# Side-chain swaps in a minibinder for a T/G mismatch-specific endonuclease

The target was a T/G mismatch-specific endonuclease from Geodermatophilaceae, or possibly one domain of it.

Target sequence: MDLARRDGTDEAVVLLDRLVHARVVDLADVRSAVAVLPRCRGSAYARRAVALADGLAQSPPETRLRLLLHRSGLPRPVAQYEVRSGGRFVARVDFAWPEHRLALEYDGAWHGAPDELPRDRRRINGLLAAGWRVHFVTKSDLRRPDVLLADLARILSPG

Starting binder, 88 residues: NKIKLLLYLIYKFKYQVDKDDDDDDDDEIKKLVKEIIKILKDMKDKGDEDEDKLKKVKKKAKKILKIIDKDDNEMYLILFLFLMIIDQ

Modelled complex:
């Protein structure tokens, strides 16, 4: 099975996550509304997409990464996890496996903005100082995720 | 803003309709979509969410829902979300 292959509902889930994140609709309200729709292929599709949405992603690639991880069979991460050290906030990360102290971050294309690099370094250093490992996912990784998934499987495996 | 979001969704819907150009039912759907866009643009330009105009938009969207093939997954979902947002 090609784990890189996108599900037919991926773009619907991206749309739903965007709308819920923007607080235009409440995910609970969407779930209730689709539950009472008459049965047809369109409403079955809507139910599948709503079941996969969580409204936490701050960008479409973040939703796509979550869906990739869902299809992979890896342990399910916590989205938008707040890393704390000694009760103090350190960072909010895209995905976390807290039991492994592993953060997974989508890092899009090169930005070029000079002030973003020092902020990113301070944030990463804070995570490292808190005992967290940070793994970055690029756009290329989402297109061809075999290496990413193998790396994650190795990190998340016992022993 | 609600009006901008409804415009986004109806343009996304229009894109799906335009991709499927060879169906006679598409003419009525295209007409209704153009009417919805006109009403929404007017509300956006005036900065005014007129409840009567939104009721007209809702009625037109429900007409589209009755015409579209319920097996067209993306069109059905977009229209469903459109109708939900109107009711908020």
């Amino acid at each position: 099975m090609d784990l890189a292959r996108r599900d037919g509902t991926d773009e619907a889930v991206v749309l739903l996550d965007r709308l819920v994140h923007a607080r235009v609709v409440d995910l609970a309200d969407v779930r209730s509304a689709v539950a009472v729709l008459p049965r047809c292929r369109g409403s079955a599709y809507a139910r599948r997409a709503v079941a996969l949405a969580d409204g936490l992603a701050q960008s479409p690639p973040e939703t796509r990464l979550r869906l990739l991880l869902h299809r992979s069979g890896l342990p399910r991460p916590v989205a938008q996890y707040e890393v704390r050290s000694g009760g103090r906030f350190v960072a909010r990360v895209d995905f976390a496996w807290p039991e492994h102290r592993l953060a997974l971050e989508y890092d899009g294309a090169w930005h070029g903005a000079p002030d973003e690099l020092p902020r990113d370094r301070r944030r990463i250093n804070g995570l490292l100082a808190a005992g967290w490992r940070v793994h970055f996912v690029t756009k290329s990784d989402l297109r061809r995720p075999d290496v990413l998934l193998a790396d994650l499987a190795r990190i998340l495996s016992p022993g | 803003n609600k009006i901008k979001l409804l415009l986004y969704l109806i343009y996304k819907f229009k894109y799906q309709v335009d991709k499927d150009d060879d169906d006679d039912d598409d003419d009525e759907i295209k007409k209704l979509v153009k009417e919805i866009i006109k009403i929404l643009k007017d509300m956006k330009d005036k900065g005014d969410e007129d409840e009567d105009k939104l009721k007209k938009v809702k009625k037109k969207a429900k007409k589209i829902l009755k015409i579209i093939d319920k097996d067209d997954n993306e069109m059905y979902l977009i229209l469903f979300l459109f109708l939900m947002i109107i009711d908020q």

The site was largely helical. Target residues L15, L16, L19, V24, V25, V30, A33, V34 and L37 formed a hydrophobic surface, accompanied by a stretch running from C40 through R41 and G42 to Y45. The starting binder met the site with helix 1, helix 4 and the loop leading into helix 4.

All structures and outcomes here came from computational predictions of the interface, and none was confirmed by experiment. Every swap was made in the binder and judged against the working design, meaning the best one up to that point.

## Trial 1: K70M/F80V

Binder K70, in the loop, lay against target C40 and shared a backbone hydrogen bond with G42, while binder F80, in helix 4, covered target A33, V34 and L37. The pair of swaps was computed to be unfavorable, and the starting design stayed. The variant could not be placed reliably on the target. Valine may have been too short for the patch under the phenylalanine ring, though K70M could also have contributed.

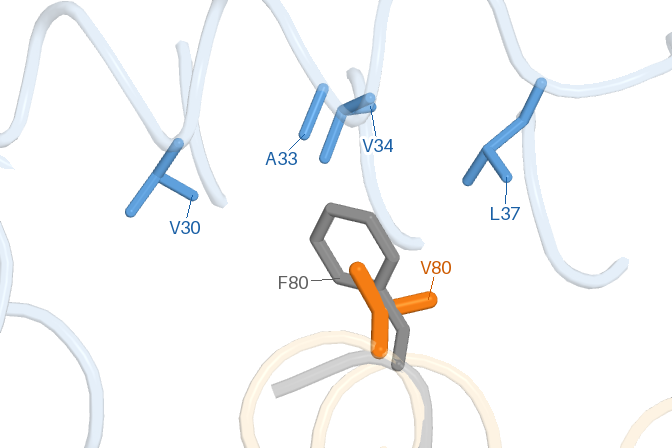
F80V is shown with target V30, A33, V34 and L37, with the old side chain in gray, the new one in orange and the target's residues in blue. Throughout, dashed lines are the polar contacts of just the one model drawn; the description keeps to bonds found in a majority of the models.

## Trial 2: Y8T/N73K

From helix 1, binder Y8 touched target L15 and R18 and hydrogen-bonded to the latter. In the loop, binder N73 rested on target Y45. Together the swaps were computed to be strongly unfavorable, with no dependable bound arrangement. Threonine probably lacked the reach of tyrosine, and lysine may have been unwelcome near the target's arginines, but the two effects could not be separated.

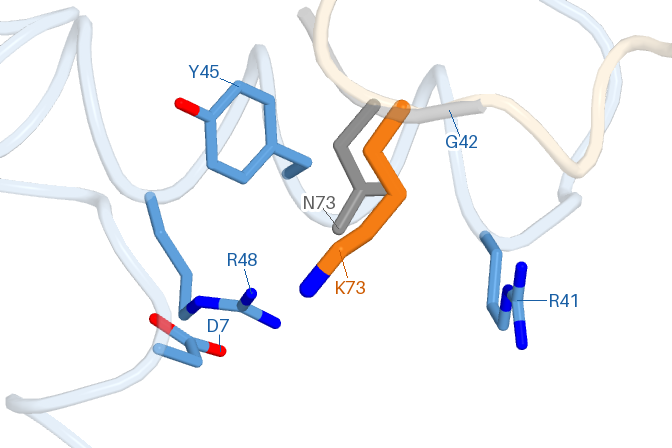
N73K is shown with target D7, R41, G42, Y45 and R48.

## Trial 3: D71H/L81D

The binder's loop residue D71 touched target R41, and its helix 4 residue L81 sat among target L15, L16 and L19. This combination was computed to be strongly unfavorable, leaving the binder's position uncertain. Burying a carboxylate among leucines strips away its water without supplying a polar partner, which made L81D the likelier cause, although it was not tested alone.

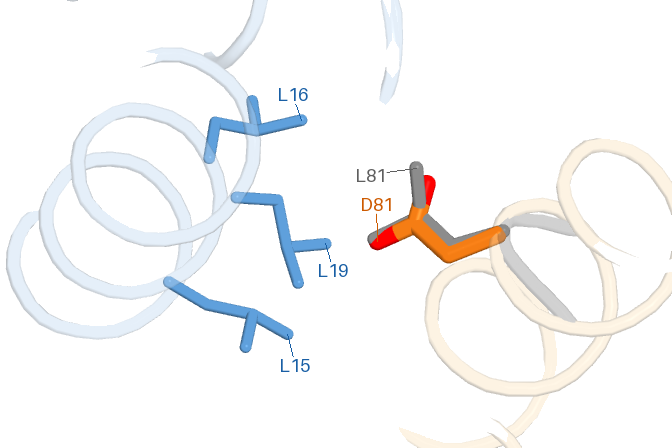
L81D, laid onto the earlier design's pose, is shown with target L15, L16 and L19.

## Trial 4: L81V

Here the only change was to binder L81, the partner of target L15, L16 and L19. The swap was computed to be strongly unfavorable and was dropped. No trustworthy complex emerged. Valine is hydrophobic but shorter than leucine and less suited to a helix, so the starting design may have depended on leucine's fuller fit.

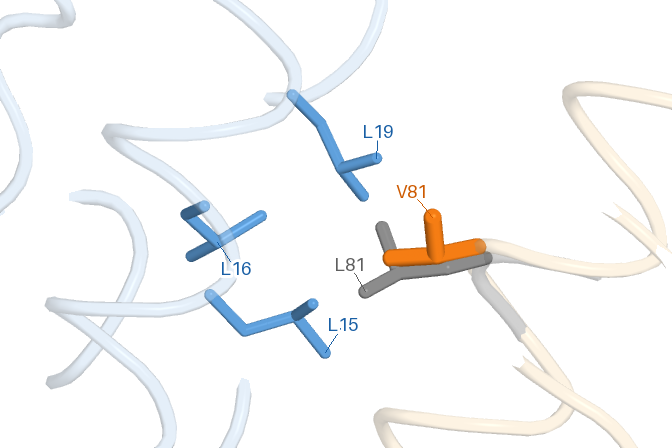
L81V is shown with target L15, L16 and L19.

## Trial 5: D69E/L81V

Binder D69, in helix 3, had no consistent contact with the target, while L81 occupied the target's leucine cluster. The pair was computed to be strongly favorable and became the working design.

The new E69 lay against target C40 and formed backbone-to-backbone hydrogen bonds with R41 and G42, whereas binder V81 only grazed target L16, L19 and V25. Neighboring contacts shifted too. The loop's hydrogen bond to target G42 passed from binder K70 to D71, and its contact with target R41 passed from binder D71 to D72. In helix 1, K12 gained target L15 and binder L5 lost target L19.

Since this variant differed from that of trial 4 only by D69E, glutamate accounted for the reversal. The new hydrogen bonds used backbone atoms, so the longer side chain probably helped by reseating this segment against the target. Whether valine was any better than leucine alongside E69 remained untested.

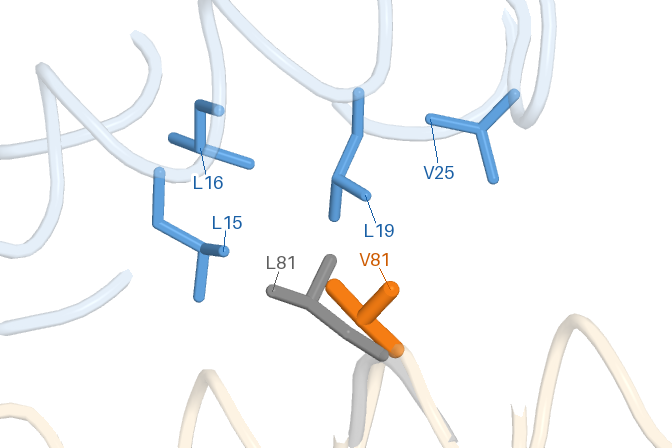
L81V is shown with target L15, L16, L19 and V25.

## Trial 6: Q16E

Binder Q16, in helix 1, made no lasting contact with the target. Its replacement was computed to be neutral and was not kept. E16 also stayed clear, so the added charge presumably had little to act on.

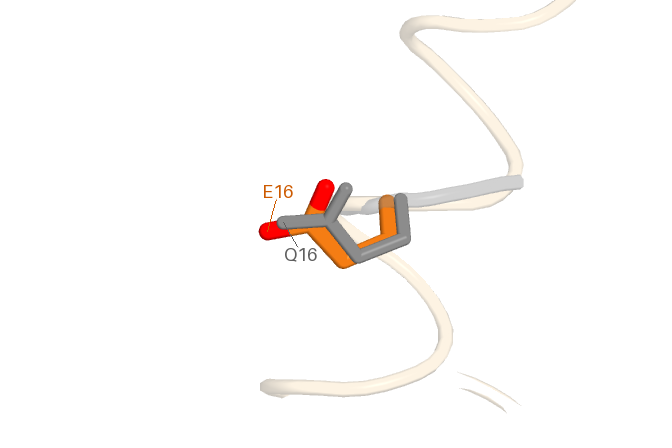
Q16E is shown with no target residue close enough to draw.

## Trial 7: E74S

In the working design, E74 of helix 4 leaned on target Y45. Serine there was computed to be strongly unfavorable. S74 touched target G8 instead, and binder D72 lost a salt bridge to target R48. New contacts from binder L77 to target V50 and from binder I78 to target L15 did not compensate. Position 74 seemed to need enough bulk to reach the target's tyrosine, which may also have steadied the adjoining loop.

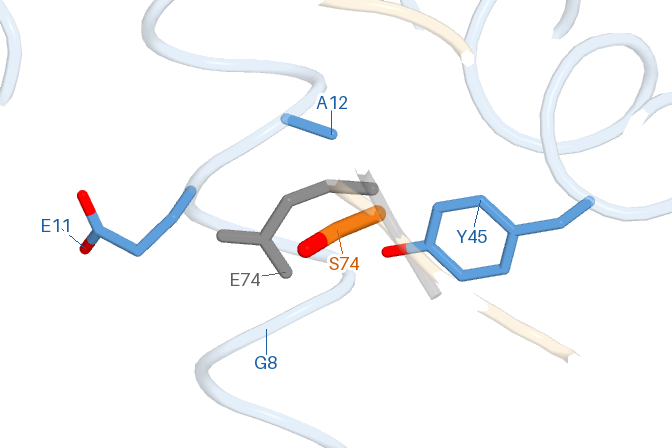
E74S is shown with target G8, E11, A12 and Y45.

## Trial 8: D71E/Y76L

Binder D71 held a backbone hydrogen bond to target G42, and Y76 of helix 4 spread across target L37, C40, G42 and S43. Changing both was computed to be strongly unfavorable, and the prediction settled on no clear binding mode. Glutamate could in principle keep a backbone bond, so the loss of tyrosine's broad, flat ring was the more plausible cause, though neither swap was isolated.

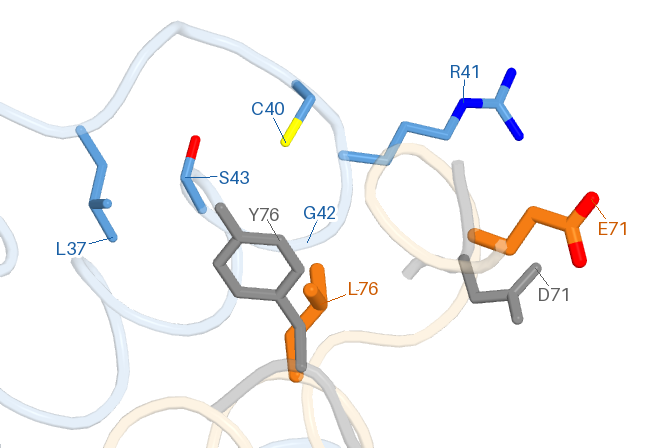
Y76L and D71E, laid onto the earlier design's pose, are shown with target L37, C40, R41, G42 and S43.

## Trial 9: D71Y

This swap put an aromatic ring in place of the charged side chain of binder D71, whose backbone bonded to target G42. It was computed to be favorable and was carried forward. Y71 kept the same bond and added no contact, so the contacts did not explain the gain.

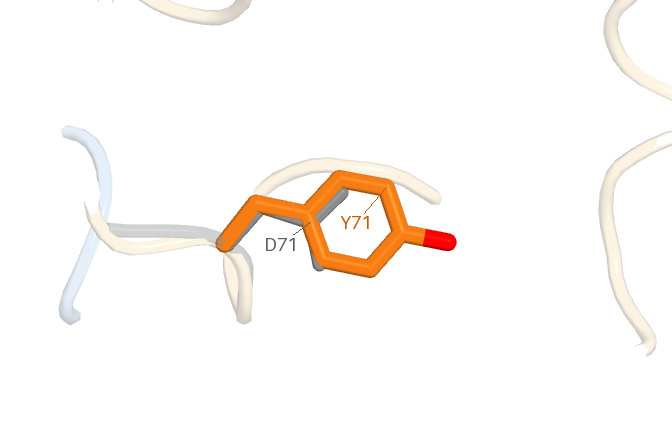
D71Y is shown with no target residue near enough to draw.

## Trial 10: I37L/M84P

Binder I37, in helix 2, had no regular target partner, whereas M84 of helix 4 lay over target D29, V30 and A33. The result was computed to be strongly unfavorable, without a reliable placement of the binder. Proline lacks the backbone amide hydrogen that a helix uses, so M84P probably distorted helix 4, although this trial alone could not clear I37L.

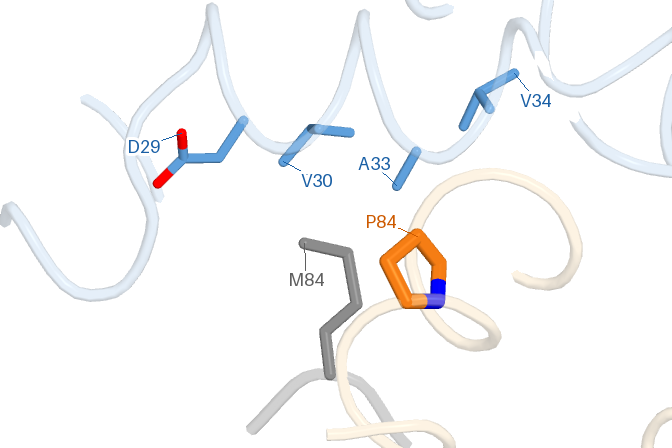
M84P, laid onto the earlier design's pose, is shown with target D29, V30, A33 and V34.

## Trial 11: F80K

Lysine replaced binder F80, whose ring covered target A33, V34 and L37. This single swap was computed to be strongly unfavorable. The new contacts could not be established, but the likely problem was the exchange of a large nonpolar surface for a charge on a hydrophobic patch.

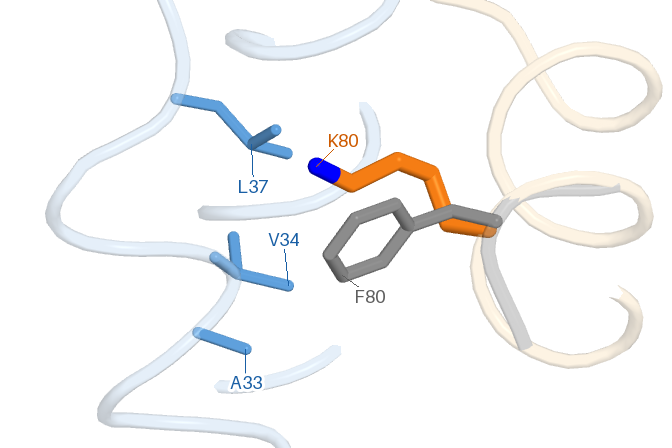
F80K, laid onto the earlier design's pose, is shown with target A33, V34 and L37.

## Trial 12: E74I/M84V

Both swaps fell in helix 4, where E74 touched target Y45 and binder M84 touched target D29, V30 and A33. The pair was computed to be favorable and joined the working design.

I74 kept target Y45 and also reached E11 and A12, while binder V84 only brushed target V25 and A33. Binder L77 gained target A12 and Y45, and binder F80 gained target V30. Isoleucine may have supplied better nonpolar packing, or the smaller valine may have let the helix settle closer. The credit belonged to the pair.

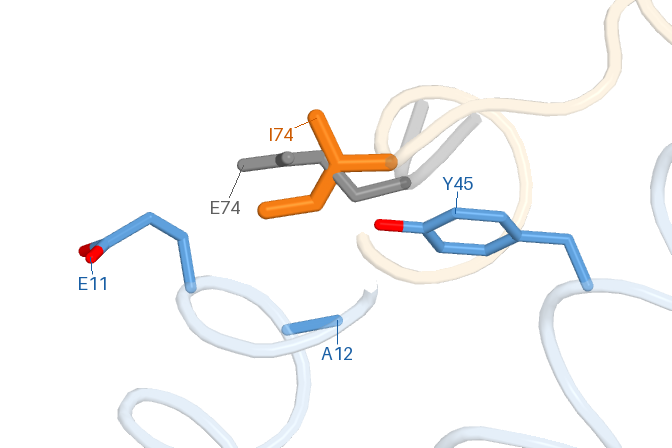
E74I is shown with target E11, A12 and Y45.

## Trial 13: K19L

Binder K19, in helix 1, had no persistent contact with the target. Leucine was computed to make essentially no difference and was not adopted. It found no partner either, which suggested that extra hydrophobicity was of little use without a surface to meet.

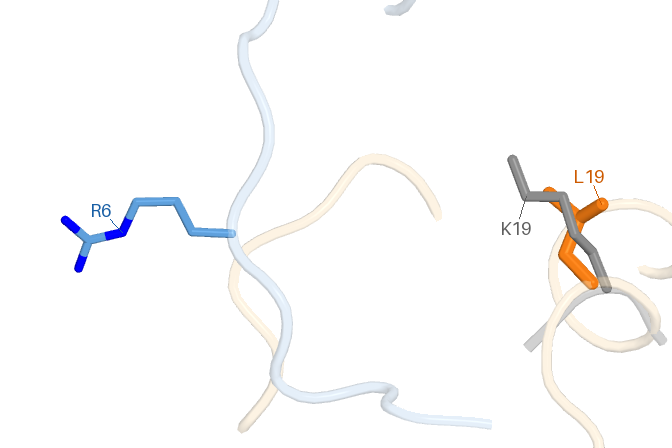
K19L is shown with target R6.

## Trial 14: D72G/F80M

In the loop, binder D72 touched target Y45 and formed a salt bridge with R48. Binder F80 now spanned target V30, A33, V34 and L37. The double swap was computed to be neutral, so the working design stood.

G72 only skimmed target R41, G42 and Y45, and binder M80 retained just target V30. Binder Y76 gained target L37, while binder L77 lost target Y45. These thinner contacts did not readily explain the unchanged outcome. Methionine, being long and nonpolar, may have substituted better than valine or lysine, and the salt bridge appeared dispensable in this combination.

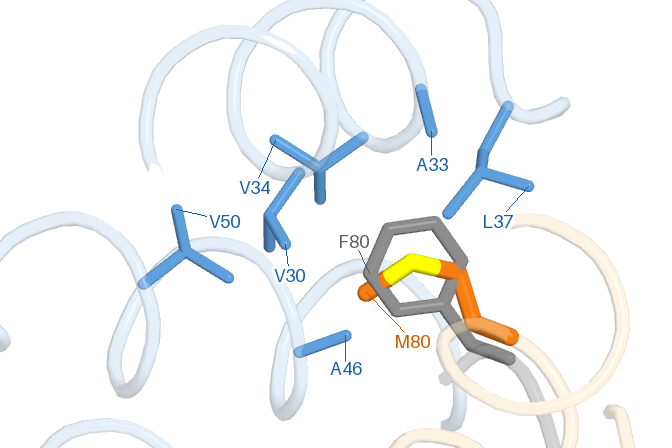
F80M is shown with target V30, A33, V34, L37, A46 and V50.

## Trial 15: K12Y/I37L

Binder K12, in helix 1, touched target L15 and sat near the like charge of R18, while binder I37 lay outside the interface. These swaps were computed to be neutral and were left behind. Y12 still met target L15, and the binder's new L37 made no stable contact. Removing the positive charge brought no evident benefit, so any repulsion was probably mild. The tolerance of I37L here also pointed to proline as the problem in trial 10.

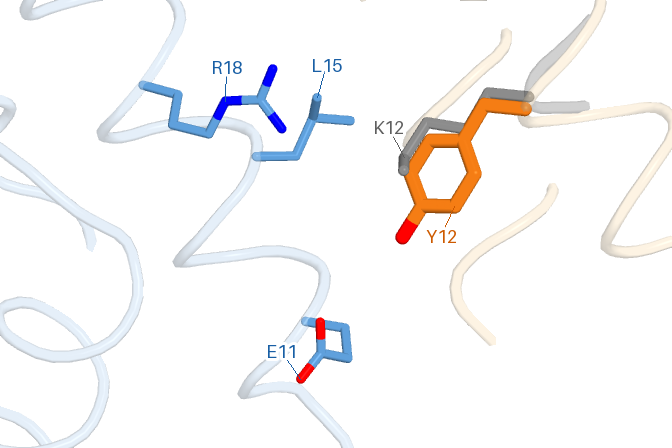
K12Y is shown with target E11, L15 and R18.

## Trial 16: D22K

Binder D22, in a loop, made glancing contact with target M1. Reversing its charge was computed to have no appreciable effect, and the swap was not retained. K22 had no consistent partner, and although binder D72 gained a backbone hydrogen bond to target D7, position 22 seemed too peripheral to matter.

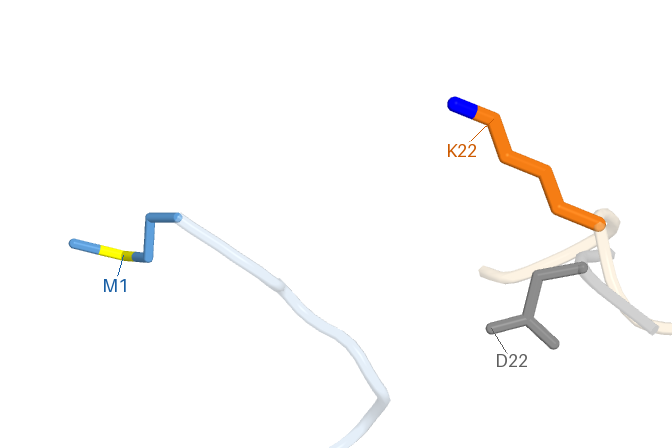
D22K is shown with target M1.

## The final design

The best design overall came from trial 12 and carried D69E/D71Y/E74I/L81V/M84V. Relative to the start, it was computed to be strongly favorable, and its interface was predicted with confidence.

Final sequence: NKIKLLLYLIYKFKYQVDKDDDDDDDDEIKKLVKEIIKILKDMKDKGDEDEDKLKKVKKKAKKILKIIEKYDNIMYLILFVFLVIIDQ

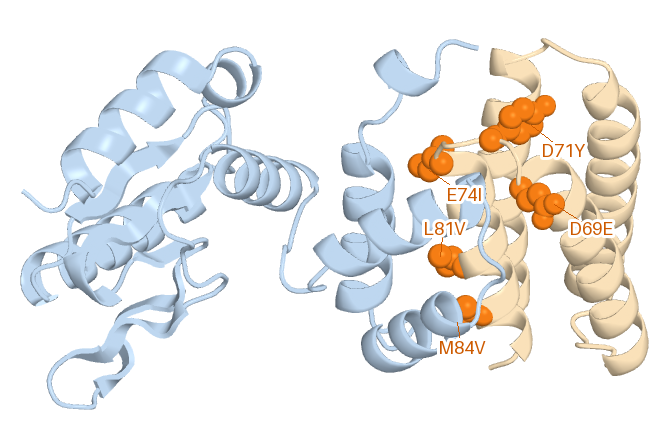
The whole final complex is shown with the target in pale blue, the binder in pale orange and the side chains that differ from the start as orange spheres.

## What this target wants from a binder

The predictions favored a substantial, largely nonpolar face on binder helix 4. I74 and L77 shared the surface around target A12 and Y45, the ring of binder Y76 lay over target C40, G42 and S43, and binder F80 covered target V30, A33, V34 and L37. Position 80 appeared to need a large hydrophobic side chain. Valine was accommodated at binder position 81 only alongside E69, and at 84 it was tried only together with E74I.

They also favored backbone pairing with target R41 and G42, supplied best by glutamate at binder position 69 and tyrosine at 71. Around this core, binder Y8 hydrogen-bonded to target R18, binder L5 and I85 met target V24, and binder Q88 bonded to that valine's backbone. The salt bridge from binder D72 to target R48 seemed optional, and the swaps tried at binder positions 12, 16, 19, 22 and 37 appeared to matter little.

The predictions argued against lysine at binder position 80, serine at 74, and valine at 81 without E69. With less certainty, because the swaps came in pairs, they also argued against a charge at 81, proline within helix 4, and short replacements for the rings of Y8, Y76 and F80.